Designing an antibody Fv against a bacterial multi-ubiquitin domain-containing protein

A tyrosine on a strand is the only aromatic residue in the site considered here, a surface of strands, loops and short helical pieces on a bacterial multi-ubiquitin domain-containing protein. The binder is an antibody Fv, made of a heavy and a light variable domain. All structures and outcomes below come from computation, and none has been measured in an experiment.

Target sequence: MAEQRPESKDGKFTYKVNGTQFDSKSEFLTAREILEMAAKASVIPGKPDEYYLQGDKRRYKDDDKIDLQEDNIFITIPNTPTPVASRNRV

Starting design: VH: EVQLVESGGGVVQPGRSLRLSCAASGFTDDYVYFHWVRQAPGRGLEWVAVINRDLGEPHYVDSVKGRFTISRDNSKNTLYLQMNSLRAEDTAVYFCASGDKKLSYWPAYWGQGTLVTVSS VL: DIQMTQSPSSLSASVGDRVTITCRASQSITMAVNWYQQKPGKAPNLLIFAADNLESGVPSRFSGSGSGTEFTLTISSLQPEDFAAYYCLQSIGFPRTFGQGTRLEIK

Structure prediction before any mutation:
Amino acid sequence: MAEQRPESKDGKFTYKVNGTQFDSKSEFLTAREILEMAAKASVIPGKPDEYYLQGDKRRYKDDDKIDLQEDNIFITIPNTPTPVASRNRV
Amino acid sequence: EVQLVESGGGVVQPGRSLRLSCAASGFTDDYVYFHWVRQAPGRGLEWVAVINRDLGEPHYVDSVKGRFTISRDNSKNTLYLQMNSLRAEDTAVYFCASGDKKLSYWPAYWGQGTLVTVSS
Amino acid sequence: DIQMTQSPSSLSASVGDRVTITCRASQSITMAVNWYQQKPGKAPNLLIFAADNLESGVPSRFSGSGSGTEFTLTISSLQPEDFAAYYCLQSIGFPRTFGQGTRLEIK
């Protein structure tokens, strides 16, 4: 099986987190790396280790390696839900 | 405790302008996305706009693009919706909403709404 | 824009029934769907996020499932307080879009 693939034409690979687009020079990133970029861009307010990353039908966390040519659209899901803030009590 | 309180609704004529305000309290730096969602009387929910507190970068439903502007004053912790060139179909209860602290980009916590009526 | 088609538009059921509400997206949205409950005269409440994650404080009789284009909200044993409108929302694309809603009435 092919263990390596050509890099993209412009030497970058794109992905999205919560609808925001990012670029990578590598076709592979870990979930931690993607979440770190999202946090730096203020796409998520928490730290990378507070989330896992949901792709099409796969979930990724920590040092899980992601092939951006196979899965490049993600949403973030918290590992531990924030306690429900009090709603307006009338 | 997180609270959102909308104000600024009322009755206006078509073509006029109105600015809605949403006062937020109990939010920390972890709450980044803020939304407006509207509901015409007897109808379903319609998402209107979102803004990222830090980046700005607003997004709008097509029917309001060029007419409505979402903005935020971080020093007053207040979200605004400037509504210009109002039309009868803009008549609705307008809710402001914030994202969940950890997920932040979809409406999770809601205000009680303010009614906007656009009528001749 | 991504359209969300919700069914049924209205539903009558008895206390204790199992109720299923379906939402279909016009294109794949992965698992980026939320479900909301809205009682008359009130703001909506988030029930389910990312298709199958129960929001804190929401009763366990509520559950969500699906991915891609087909999603369901299930109430396993209907209670009197579940009389409300229910909406799905896609959150993968801009603009965000709601389904048209389901009004749940209790017999």

Binder residues carry the prefix H: for the heavy chain or L: for the light chain, and residues without a prefix belong to the target. Numbering runs sequentially along each chain and follows no antibody scheme. Each mutant is built on the current lead and compared with it. The first lead is the starting design, which has no reliably placed position on the target.

Should H:Y33->R, in CDR-H1, be a priority when choosing which binders to make? No, predicted binding falls. The substitution trades an aromatic ring for a long, positively charged side chain. Neither version settles on the target with any confidence, so no contact can explain the drop. The starting design remains the lead.

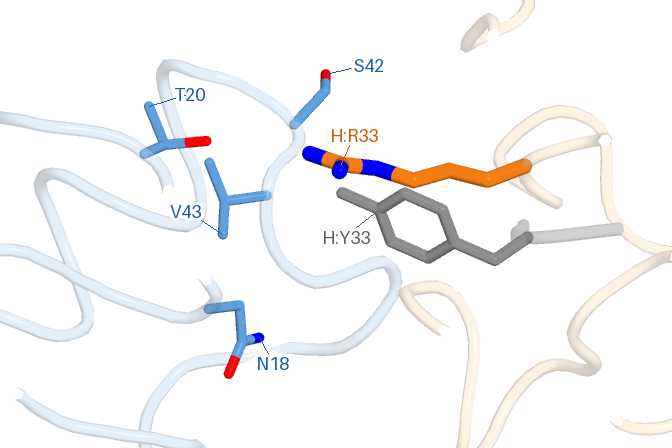
Close-up of H:Y33->R near N18, T20, S42 and V43, with the old side chain in gray, the new one in orange and target residues in blue. These views use one predicted model apiece and draw its polar contacts as dashes; the discussion ignores those that don't recur across predictions.

True or false: H:K101->F, in CDR-H3, changes binding very little? True, the prediction stays about level. The lysine has no dependable placement, and the phenylalanine finds no lasting partner on the target. A large hydrophobic ring probably offers little unless it has a surface to rest against. The substitution is not kept.

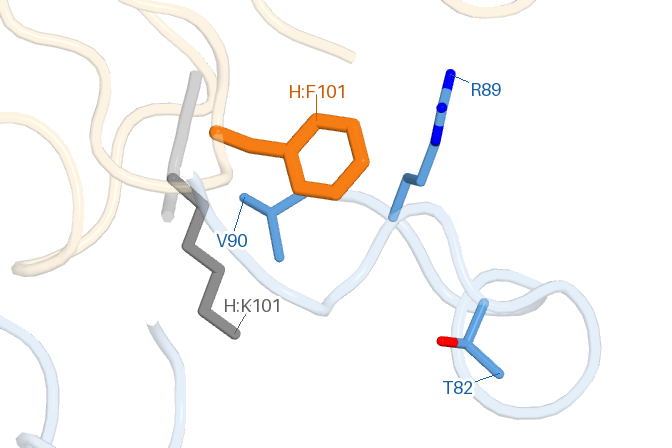
Close-up of H:K101->F with target residues T82, R89 and V90.

Are L:T30->S in CDR-L1 and L:A50->G in CDR-L2 tolerated together without loss of affinity? Yes, predicted affinity is about unchanged. Each substitution removes a methyl group, and the binding position is as uncertain afterwards as before. The result therefore says little about what either position needs, and neither change is carried forward.

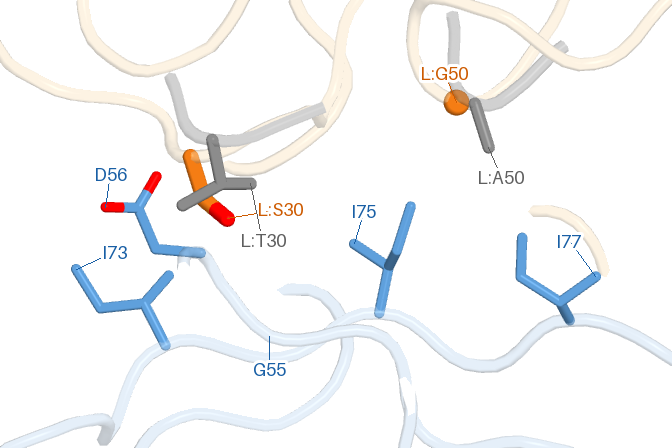
Close-up of L:T30->S and L:A50->G with target residues G55, D56, I73, I75 and I77.

After H:K102->R and H:W106->L, both in CDR-H3, does binding go down? No, it is predicted to rise by a large margin. The Fv now takes up a defined position. H:R102 lies against P78 and T82, and forms hydrogen bonds to the backbone of T80 and P81 and to the threonines T80 and T82 themselves. Arginine keeps lysine's charge but ends in a flat group with several hydrogen-bond donors, which suits exposed carbonyls and hydroxyls.

H:L106 has no consistent contact with the target, although removing a bulky tryptophan could change how the loop sits. Since the substitutions arrive together, neither can claim the gain alone. Both enter the new lead.

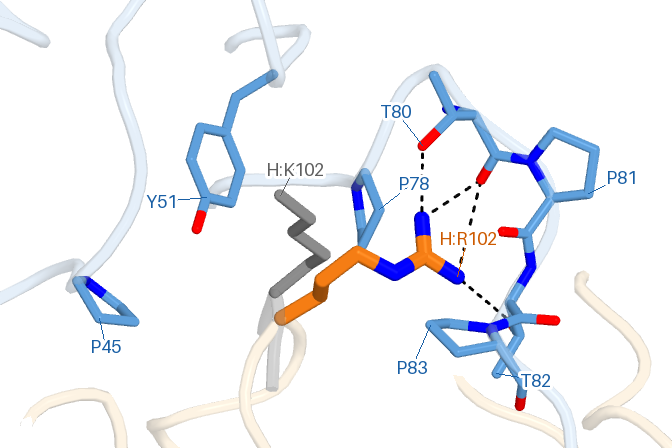
Close-up of H:K102->R with target residues including P78, T80, P81 and T82.

True or false: H:Y105->L in CDR-H3, together with L:F94->Y in CDR-L3, would boost affinity? False, predicted affinity drops sharply. In the lead, H:Y105 rests on N18 and hydrogen bonds to the backbone of T76, while L:F94 covers G19. The mutant no longer has a trustworthy position on the target. Both original rings lie against the same small loop, so losing one ring or adding a hydroxyl to the other could spoil the fit. The pair is discarded.

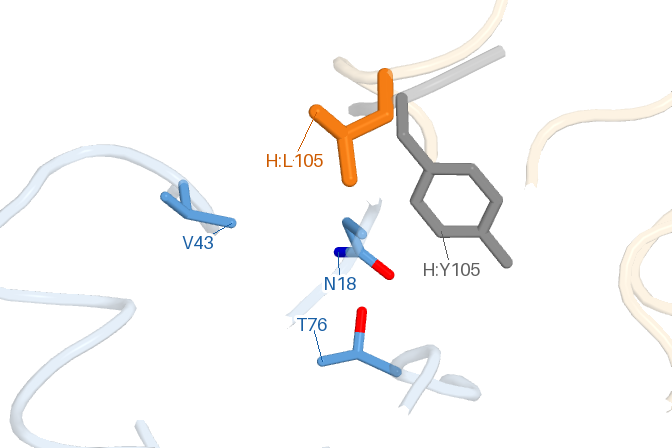
Close-up of H:Y105->L with target residues N18, V43 and T76.

Does L:G93->D, in CDR-L3, raise binding? It does, in the prediction. The glycine only brushes G19, whereas the aspartate forms a salt bridge with K16 on a target strand. Giving this lysine an oppositely charged partner is the likely source of the gain.

Elsewhere, H:V32 begins to pack on S42, while H:Y109 leaves S86 and L:E55 loses its hydrogen bond to T82 and its packing on R87. The design improves despite these losses near the target's C-terminus, and it becomes the current lead.

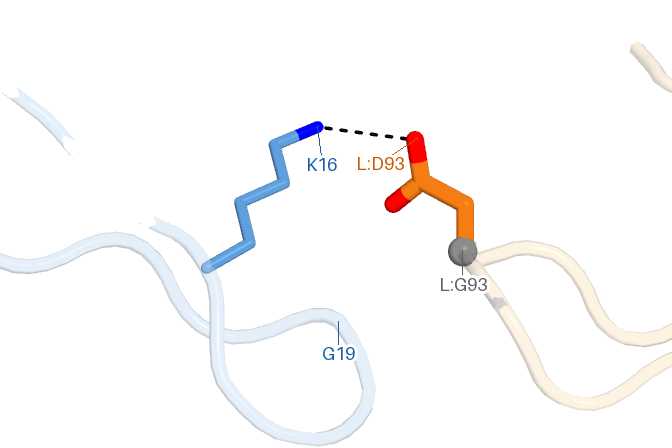
Close-up of L:G93->D with target residues K16 and G19.

Does H:K101->P deserve priority? There is no particular reason to choose it, as predicted binding barely moves. Lysine and proline both just graze P45 and Y51, and a new hydrogen bond from H:E57 to T20 brings no clear benefit. In this lead the CDR-H3 position seems to ask little of its side chain. The lysine stays.

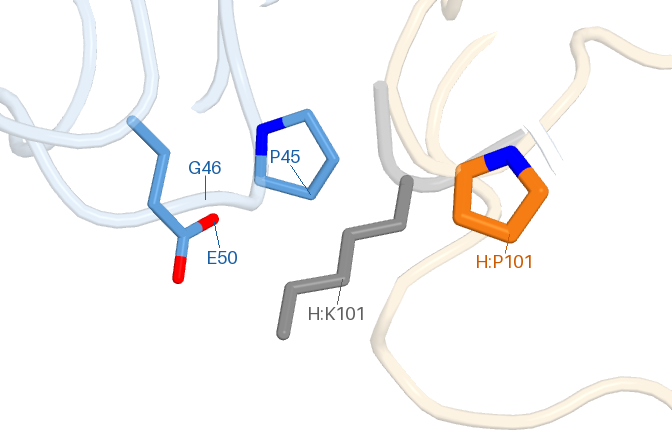
Close-up of H:K101->P with target residues P45, G46 and E50.

True or false: combining H:Y105->G with L:R96->K, in CDR-L3, makes very little difference? False, modelled binding deteriorates. Glycine gives up the tyrosine's packing on N18 and its hydrogen bond to the T76 backbone. L:R96 hydrogen bonds to the backbone of N18, but the shorter lysine hardly reaches that residue. H:R102 also stops packing on T80. Both substitutions loosen the hold on N18, which may explain the decline, though their shares cannot be separated. Neither is kept.

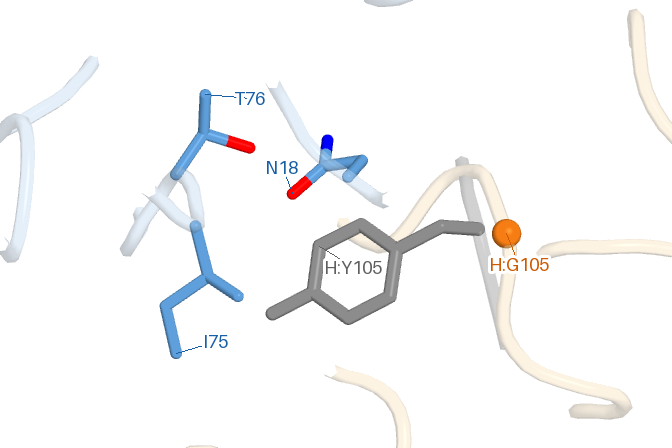
Close-up of H:Y105->G with target residues N18, I75 and T76.

Can H:Y105->M and L:D93->T be accepted without loss of affinity? No, the model predicts a loss. Methionine still packs on N18 but lacks the hydrogen bond to T76. The uncharged threonine makes only glancing contact with K16 and G19, so the salt bridge disappears. This fits the earlier benefit of aspartate, although replacing a rigid ring with a flexible chain may also have a cost. The lead is unchanged.

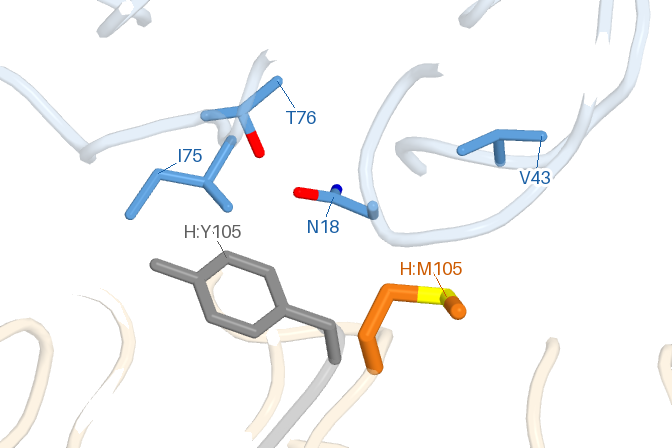
Close-up of H:Y105->M with target residues N18, V43, I75 and T76.

Does binding fall with H:Y33->R and the CDR-H3 substitution H:A108->S? Yes, the predicted fall is large. H:Y33 packs on V43 in the lead, H:A108 has no regular target contact, and the mutant cannot be placed with confidence. A charged group is a poor substitute for a ring beside a hydrophobic valine. Arginine here also hurt the starting design on its own, making it the likelier cause, but the serine may contribute. Both are dropped.

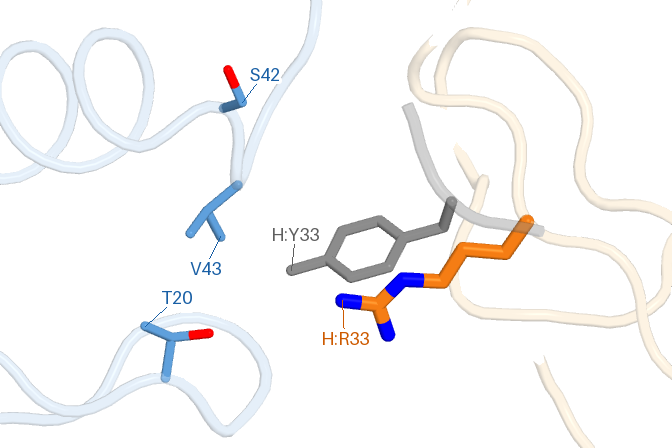
Close-up of H:Y33->R with target residues T20, S42 and V43.

True or false: H:N52->D in CDR-H2, with H:R102->F, would increase affinity? False, computed affinity is much lower. H:N52 hydrogen bonds to the backbone of S42, while aspartate, which lacks the amide donor, loses steady contact. H:R102 packs on P78, T80 and T82 and hydrogen bonds to T80 and to the backbone of T80 and P81. Phenylalanine instead lies against E50, Y51 and P78, and H:Y109 picks up R89. The new packing apparently cannot make up for the polar contacts lost at both positions, and the mutant is set aside.

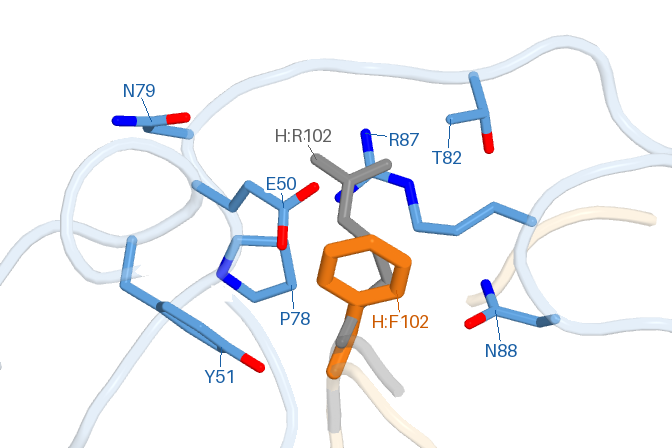
Close-up of H:R102->F with target residues including E50, Y51, P78 and T82.

Does H:Y105->F raise binding? It doesn't, and the prediction is essentially flat. Phenylalanine keeps the packing on N18 and loses the hydrogen bond to T76, so the hydroxyl looks dispensable. Leucine, glycine and methionine all appeared in poorer mutants, which suggests that the ring matters, though each came with a second substitution. The lead keeps its tyrosine.

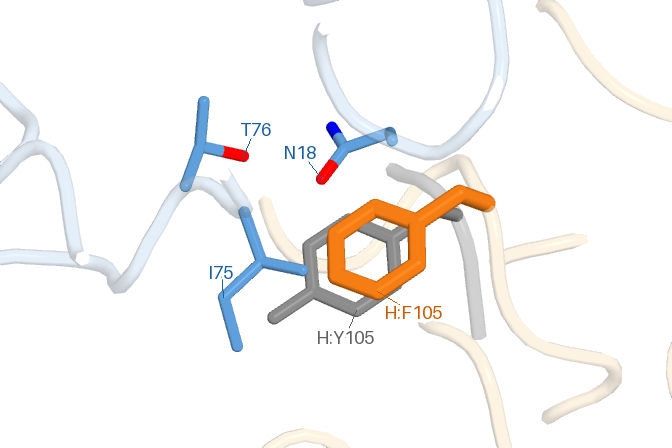
Close-up of H:Y105->F with target residues N18, I75 and T76.

Should H:S104->P, in CDR-H3, be prioritized? Yes, predicted binding rises. The serine hydrogen bonds to the backbone of V43 and packs on P45. Proline gives up that bond and packs on both I44 and P45. Its nonpolar ring plausibly suits this hydrophobic stretch of loop better, and it may also stiffen CDR-H3 in a useful shape. This mutant becomes the current lead.

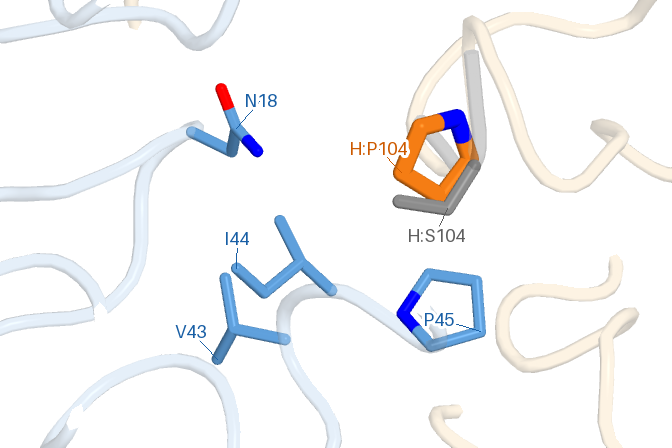
Close-up of H:S104->P with target residues N18, V43, I44 and P45.

True or false: H:R53->Y in CDR-H2 and L:D52->S in CDR-L2 together leave binding much as it is? False, it is predicted to deteriorate greatly. The arginine lightly touches S42, the tyrosine holds no stable contact, and H:V32 loses its packing on P45. The light-chain position has no steady partner either before or after. These modest changes do not account for so large a drop. Neither substitution is retained.

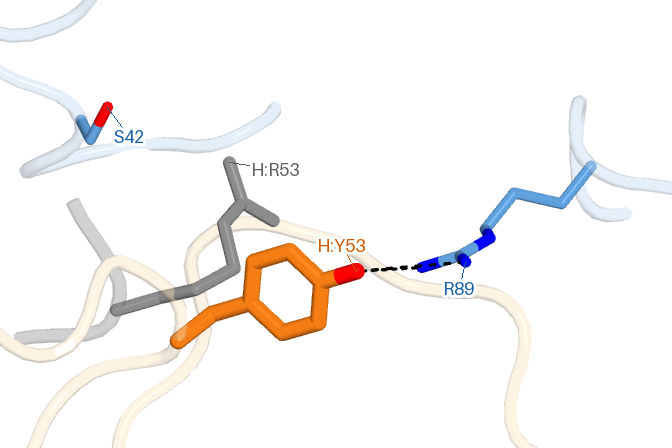
Close-up of H:R53->Y with target residues S42 and R89.

Is H:R53->Y tolerated alongside L:S56->T, in CDR-L2? No, predicted affinity is lost. The tyrosine again has no lasting contact. L:S56 only skims V84, whereas threonine hydrogen bonds to the backbone of T82, but the Fv shifts on the target. H:V32 comes off S42, and H:Y33 loses its hydrogen bond to T20 and its packing on V43. The CDR-H1 losses seem to outweigh the added bond, and the lead stands.

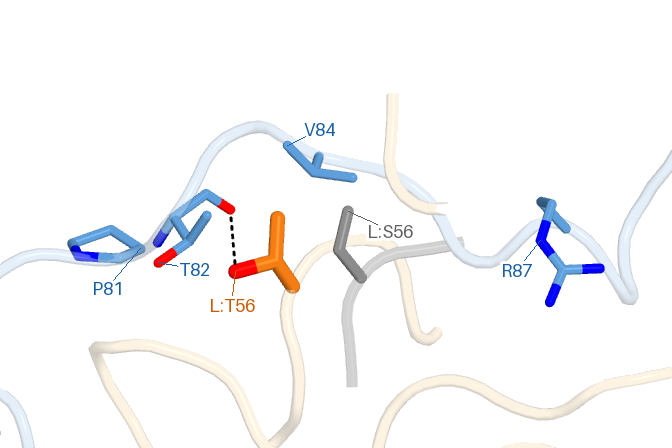
Close-up of L:S56->T with target residues P81, T82, V84 and R87.

Does binding go down after H:D54->V, in CDR-H2, and L:T30->S? No, it is expected to stay about level. Valine keeps the aspartate's packing on S42 but cannot make its hydrogen bond, and H:V32 also loses S42. Serine retains the threonine's packing on D56 and adds hydrogen bonds to the backbone of G55 and D56. Gains and losses may cancel, or both positions may simply be permissive. The pair is not carried forward.

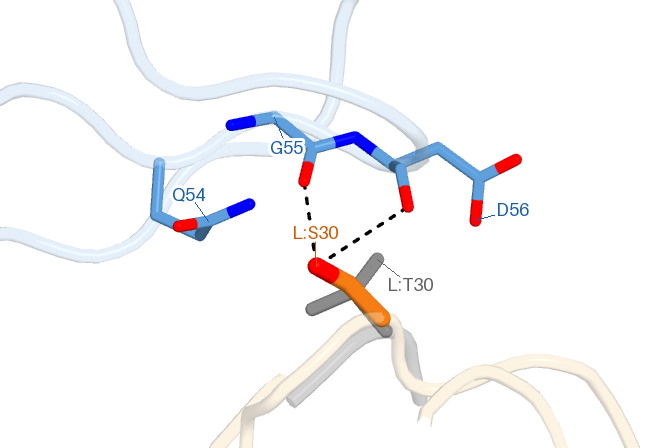
Close-up of L:T30->S with target residues Q54, G55 and D56.

True or false: H:R53->Y by itself would boost affinity? False, predicted affinity goes down. The faint contact with S42 disappears, and H:V32 again loses P45. The tyrosine is thus harmful without help, perhaps because it disturbs how neighboring CDR-H1 sits. The steeper fall when L:D52->S accompanied it suggests that the light-chain change added a cost of its own, which the contacts leave unexplained. The arginine stays.

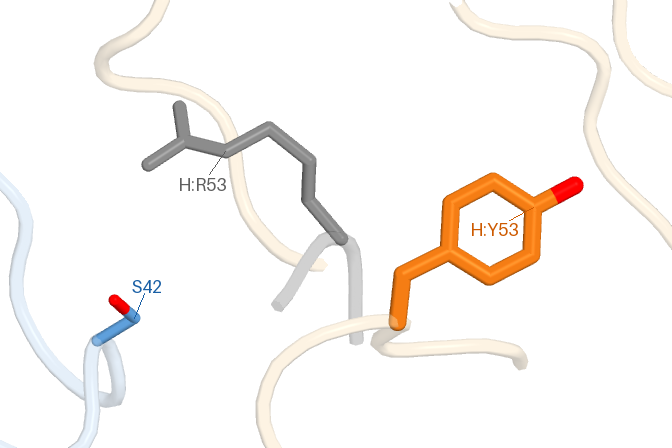
Close-up of H:R53->Y with target residue S42.

The best design overall carries H:K102->R, H:W106->L, L:G93->D and H:S104->P. It is predicted to bind far better than the starting design, with moderate confidence in its modelled interface.

Final design: VH: EVQLVESGGGVVQPGRSLRLSCAASGFTDDYVYFHWVRQAPGRGLEWVAVINRDLGEPHYVDSVKGRFTISRDNSKNTLYLQMNSLRAEDTAVYFCASGDKRLPYLPAYWGQGTLVTVSS VL: DIQMTQSPSSLSASVGDRVTITCRASQSITMAVNWYQQKPGKAPNLLIFAADNLESGVPSRFSGSGSGTEFTLTISSLQPEDFAAYYCLQSIDFPRTFGQGTRLEIK

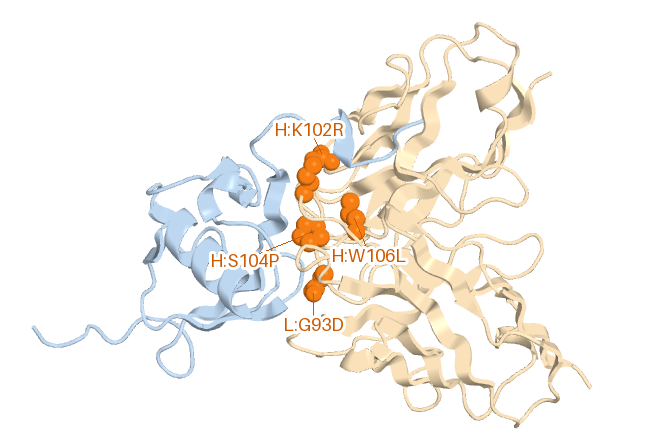
The whole final complex, with the target in pale blue, the binder in pale orange and side chains that differ from the start as orange spheres.

The predictions favor a binder that covers the target from A41 to G46. H:P104 supplies a compact nonpolar ring against I44 and P45, H:Y33 packs on V43 and hydrogen bonds to T20, and H:V32, H:N52, H:D54 and H:L55 gather around A41, S42 and P45. Near N18 and G19, the favored arrangement is an aromatic ring at H:105, either tyrosine or phenylalanine, with L:F94 over G19 and L:R96 reaching the N18 backbone. K16 calls for an acidic partner, supplied by L:D93.

Around P78, the predictions favor arginine at H:102, although it was never tested alone and in the final model it packs on P78 and P83 without its earlier hydrogen bonds. H:L103 and L:F49 also meet P78, while L:A32 and L:I92 cover I75 and I73. H:K101 ends up in a salt bridge with E50, but earlier leads accepted its replacement. H:54 and L:30 also appear to allow some variation.

The clearest things to avoid are arginine at H:33 and tyrosine at H:53, each predicted to weaken binding on its own. Paired substitutions also caution against removing the ring at H:105, the charge at L:93, or the hydrogen-bond donors at H:52, H:102 and L:96.